Side chain choices in a minibinder against Msm_1603

An aspartate on a loop of the Methanobrevibacter UPF0235 protein Msm_1603 has four binder side chains gathered around it. Beside it, the target's strands offer a leucine, a phenylalanine and a tyrosine to two helices of the 76-residue minibinder. All structures and binding effects here are computed, not measured, and may be mistaken.

Target sequence: MSNKYLNAISSLDNNVFIDIEVSPNSNKFQISGFNEWRNRFEIRIKQVPQKGKANKEIVKELSKIFNCDVSISKGEKSSQKTIVCYNVSIDCILEKLSEIL

Starting binder sequence: MDDFVTPRQLEQLAVSFERNAARAWRAGNEAFLARVIRQASDIIAQFRERKRREGRPDPELEAEYYRRLERIRRGQ

Binder helix 1 runs from target Y86 to L12 and that aspartate, D13. Helix 2 crosses target F17 and continues past K74 and E76. Each variant is compared with the parent sequence, meaning the best design so far.

Which direction does predicted binding move with F4P? Downward. In the binder's opening loop, F4 only grazes target S71 and I72, and proline just brushes S71 and E76. Far away, binder R23 loses its salt bridge to target D13. Proline's rigid backbone may shift how the binder sits, but the local contacts explain little.

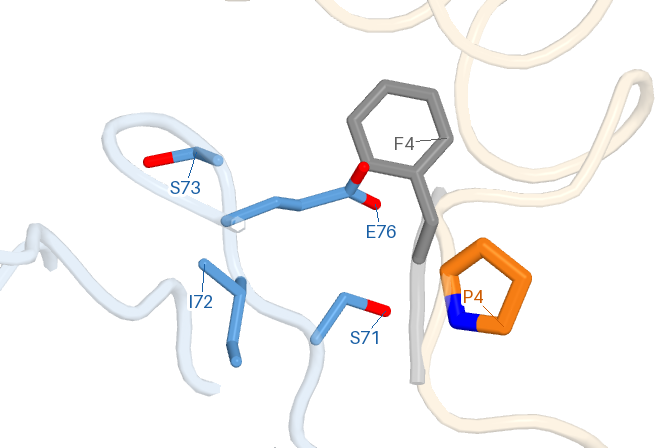
F4P near target S71, I72, S73 and E76, with the old side chain gray, the new one orange and target residues blue. Each close-up shows one of several predicted models, with close polar atoms joined by dashes; the text counts only contacts that most of the models share.

Suppose Q9V were present. Would this design be a poorer predicted binder? Yes, a far poorer one. Q9, on helix 1, hydrogen bonds to target S71 and rests against Y86. Valine keeps the Y86 contact but has no polar tip. Binder Q12 also loses its bond to target N15, and binder L13 leaves Y86, suggesting that the short, branched side chain unsettles this stretch of helix.

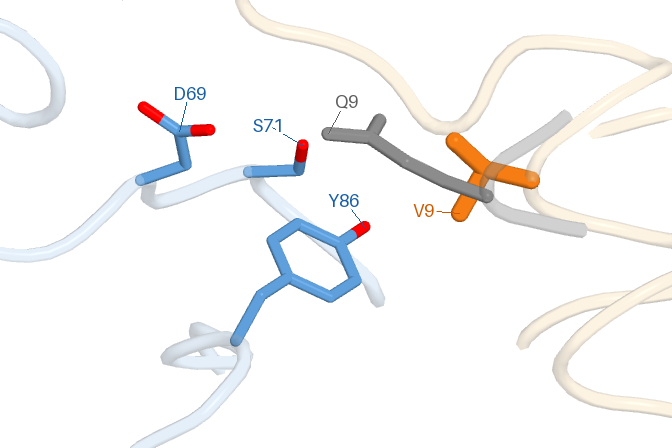
Q9V beside target D69, S71 and Y86.

Rate D42I for modelled binding: helps, hurts, or neutral? It hurts. D42, on helix 2, lies against target K74 and forms a salt bridge with it. Isoleucine still touches the lysine but cannot pair with its charge. Binder Q46 also loses its contact with K74 and its bonds to the target backbone at I72 and G75. These losses probably outweigh new packing by the binder's opening loop.

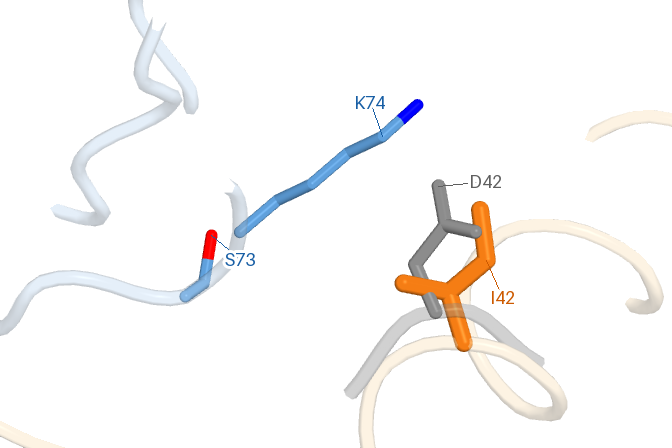
D42I with target S73 and K74.

What's the predicted effect of I43A on binding? Positive. I43, on helix 2, presses against target F17 and S73, whereas alanine hardly reaches S73. Binder F4 now settles against target N55 and I72, and binder V5 against S73. The smaller side chain may let the opening loop sit closer, making up for hydrogen bonds lost from binder Q9 to target S71 and from binder Q46 to target I72. I43A joins the parent sequence.

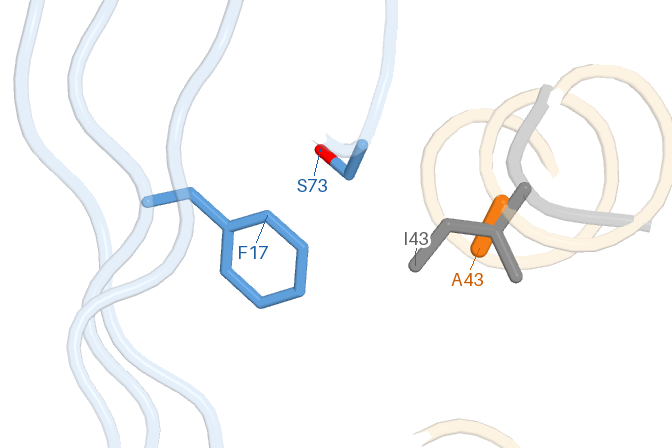
I43A facing target F17 and S73.

Which way does computed binding go with R23A? Sharply downward. R23, on helix 1, forms a salt bridge with target D13. Alanine has neither the reach nor the charge for that, and the variant cannot be placed reliably on the target. The aspartate seems to need this partner even with binder R19 still present.

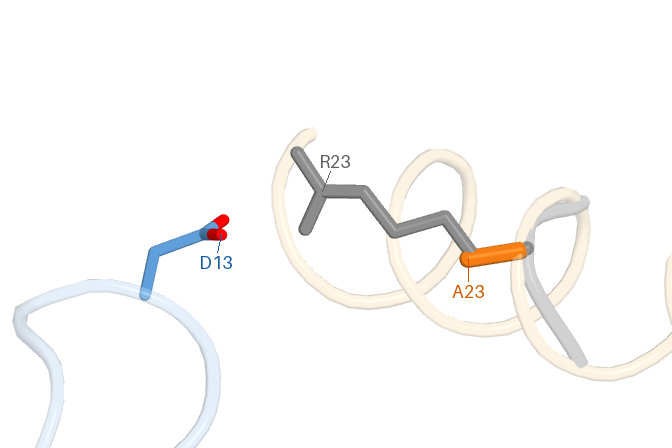
R23A laid onto the parent's pose, near target D13.

Suppose the binder carried S16N. Would it be expected to bind more poorly? Yes, much more poorly. S16, on helix 1, hydrogen bonds to target D13, N15 and the backbone of L12. Asparagine is also polar, yet it yields no dependable model of the complex. A likely reading is that a small hydroxyl fits against this loop where a larger amide does not.

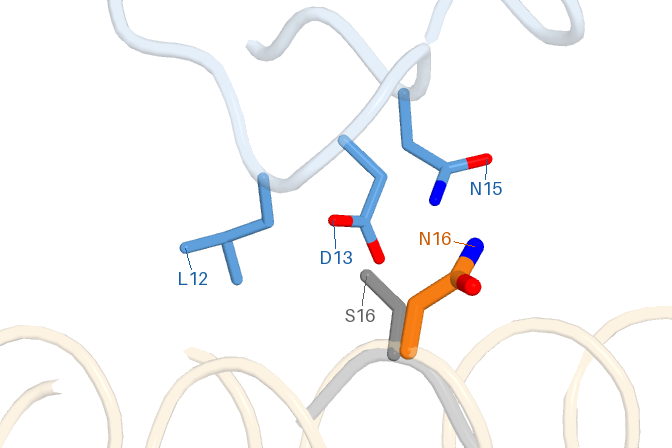
S16N overlaid on the parent's pose, with target L12, D13 and N15.

Does S16K help, hurt or leave predicted binding alone? It hurts badly. Lysine could in principle pair with target D13, but it replaces the serine's short hydrogen bonds with a long, flexible chain, and no clear binding arrangement emerges. Taken with asparagine, this suggests that fit at position 16 matters more than complementary charge.

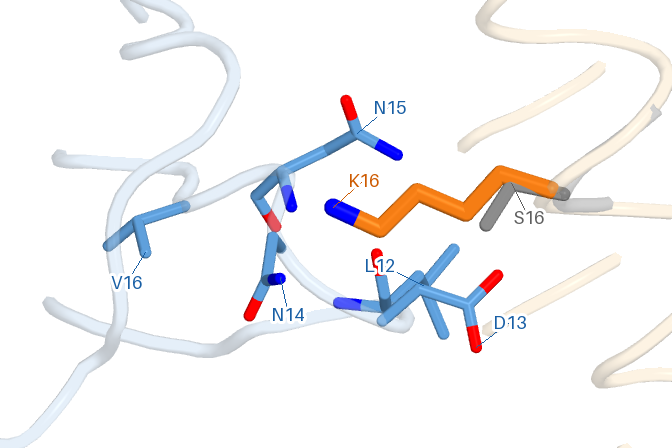
S16K placed on the parent's pose, alongside target residues L12 through V16.

What does L13E do to modelled binding? Negative, and strongly so. In the parent sequence, L13 of helix 1 nestles among target N15, V84 and Y86. The glutamate variant has no trustworthy placement. Burying a carboxylate here would probably strip away its water without offering a positive charge in return.

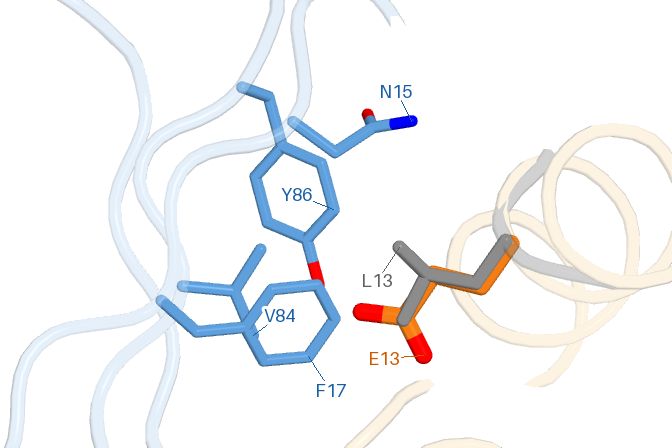
L13E superimposed on the parent's pose, among target N15, F17, V84 and Y86.

Which direction does predicted binding take with N20E? Downward. N20, on helix 1, touches target L12 and hydrogen bonds to D13. Glutamate touches both and bonds to the D13 backbone, but brings two negative charges together. Binder S16 loses its bond to the target L12 backbone, binder F32 leaves L12, and binder Q39 loses its bond to target S10. Both repulsion and extra length may contribute.

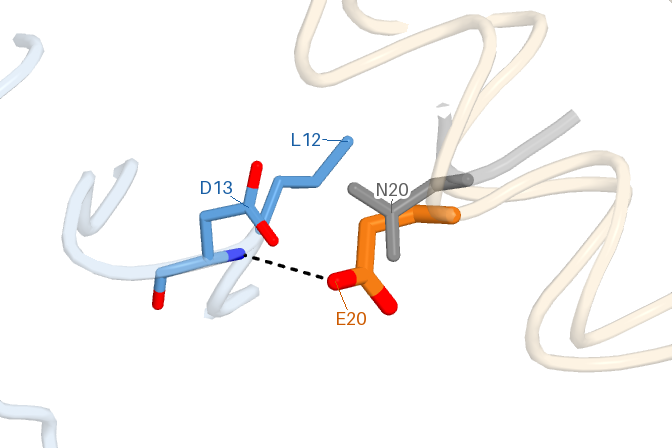
N20E next to target L12 and D13.

Suppose R19M were present. Would computed binding be poorer? Yes, far poorer. R19 supplies the other salt bridge from helix 1 to target D13. Methionine is long and flexible but uncharged, and with it the binder's position becomes uncertain. As at position 23, the positive group appears to be what counts.

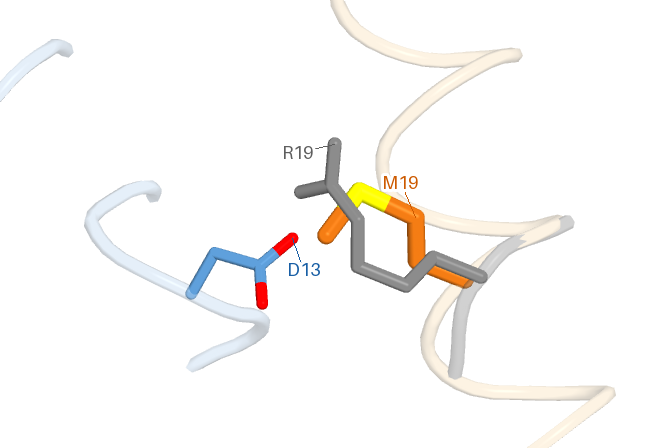
R19M laid onto the parent's pose, beside target D13.

Rate R35N as a prediction: helps, hurts, or neutral? It hurts a great deal. R35, on helix 2, lies against target S10 and hydrogen bonds to it. Asparagine can form hydrogen bonds too, but may be too short to span the gap. The variant gives no reliable complex in which to check this.

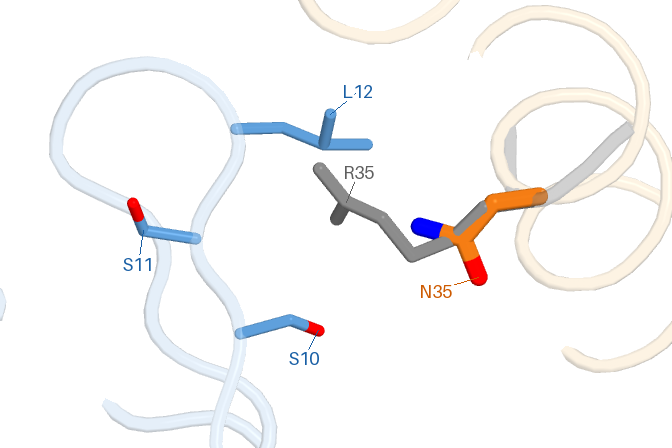
R35N overlaid on the parent's pose, near target S10, S11 and L12.

What's the expected effect of N20H on binding, in brief? Strongly negative. Histidine keeps the asparagine's contact with target L12 and a hydrogen bond to D13, and also presses on D13. Binder S16 again loses its bond to the L12 backbone, while binder Q46 loses those to the target backbone at G75 and E76. Histidine is usually neutral, so crowding explains the two changes at position 20 better than charge alone.

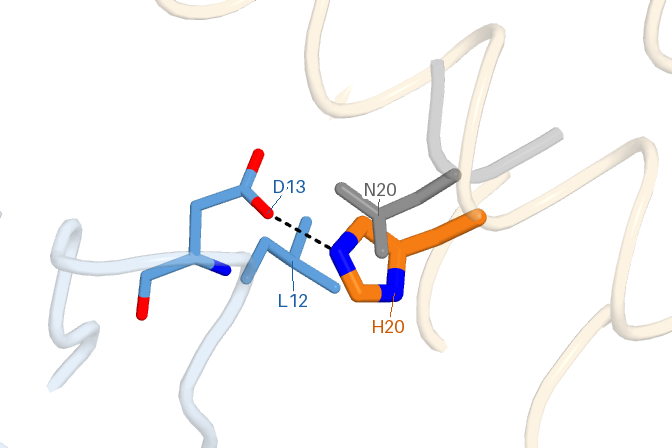
N20H against target L12 and D13.

Where does modelled binding go with F17I? Steeply downward. The binder's F17, on helix 1, sits against target L12 and the target's own F17. Isoleucine is also hydrophobic, yet leaves the binder without a well-defined position. This patch presumably suits the reach and flat face of a ring better than a compact, branched side chain.

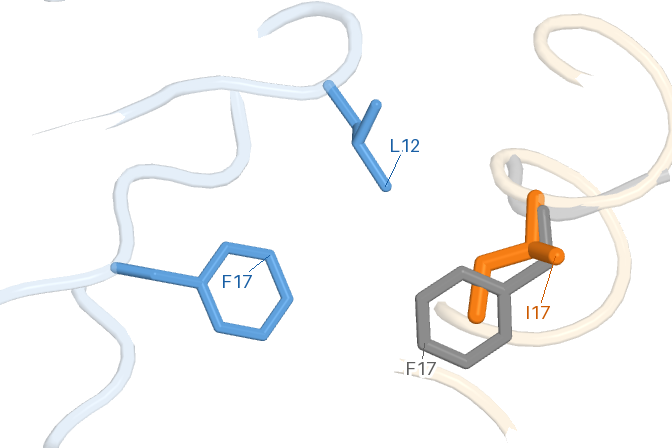
Binder F17I placed on the parent's pose, with target L12 and F17.

Suppose the change were R35T. Would the predicted binding suffer? Yes, severely. Threonine offers a hydroxyl in place of the arginine that reaches target S10, but holds it close to the helix, and no convincing complex results. Two short polar replacements now fare alike, which points to a need for arginine's length, its charge or both.

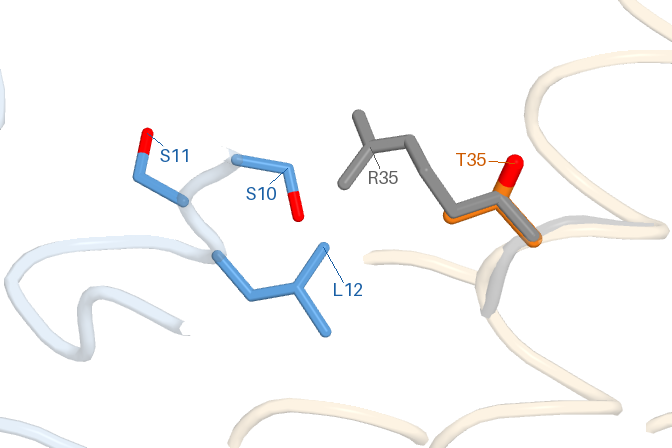
R35T superimposed on the parent's pose, by target S10, S11 and L12.

Is Q12W helpful, harmful or neutral for computed binding? Very harmful. Q12, on helix 1, hydrogen bonds to target N15 and N87 in the parent sequence. With tryptophan, the binder cannot be positioned with confidence. The large, rigid ring cannot reproduce the amide's bonding and may crowd the two asparagines.

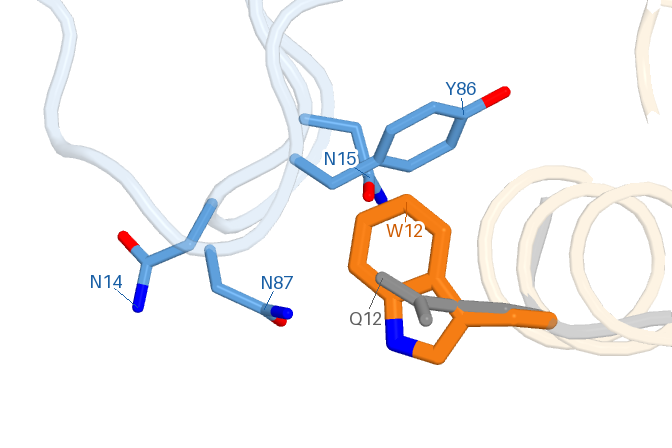
Q12W laid onto the parent's pose, among target N14, N15, Y86 and N87.

What's the effect of Q39L on predicted binding? Positive. Q39, on helix 2, hydrogen bonds to target S10 and leans on target F17. Leucine gives up the bond but keeps the ring contact, where a nonpolar side chain is plausibly the better match. Binder L13 also reaches that ring, binder Q9 regains its bond to target S71, and binder D3 gains a salt bridge to target K56. These gains seem to outweigh the loss of both bonds from binder Q12 and one from binder Q46 to target E76. Q39L is carried forward.

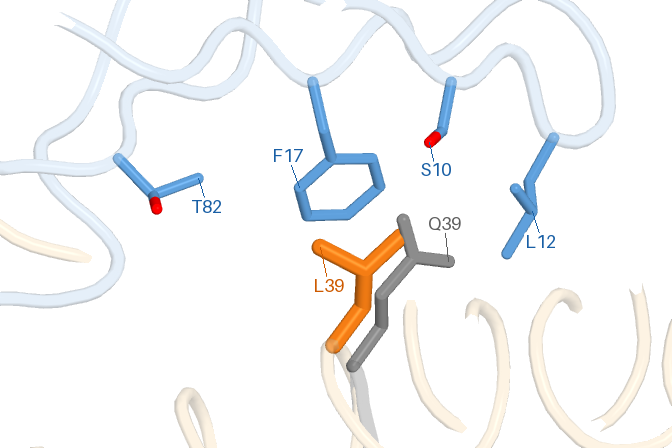
Q39L with target S10, L12, F17 and T82.

The best design overall combines I43A and Q39L. It is predicted to bind far better than the starting sequence, and its interface is modelled with confidence.

Final binder sequence: MDDFVTPRQLEQLAVSFERNAARAWRAGNEAFLARVIRLASDAIAQFRERKRREGRPDPELEAEYYRRLERIRRGQ

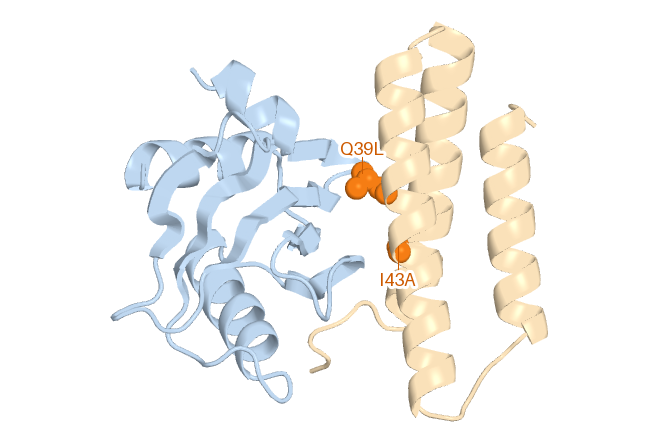
The whole final complex, with the target pale blue, the binder pale orange and the changed side chains A43 and L39 as orange spheres.

The predictions favor a binder that surrounds target D13 with closely fitted polar groups: arginines at 19 and 23, a small serine at 16 and asparagine at 20. Removing either charge or enlarging either neutral residue is disfavored. Over target L12, F17 and Y86, they favor nonpolar binder side chains, with leucine at 13 and 39 and phenylalanine at 17. Nearby, binder position 43 does better with alanine than with the bulkier isoleucine.

Around this core, the models favor keeping binder Q9 by target S71 and Y86, the long binder R35 by target S10, and a negative charge at binder 42 opposite target K74. In the final model, binder D3, V5 and Q46 also bond to the target backbone, and binder R50 and R53 pair with target E76, though no variant tests these directly. The binder choices to avoid include proline at 4, valine at 9, tryptophan at 12, a negative charge at 13, isoleucine at 17 or 42, and short polar side chains at 35.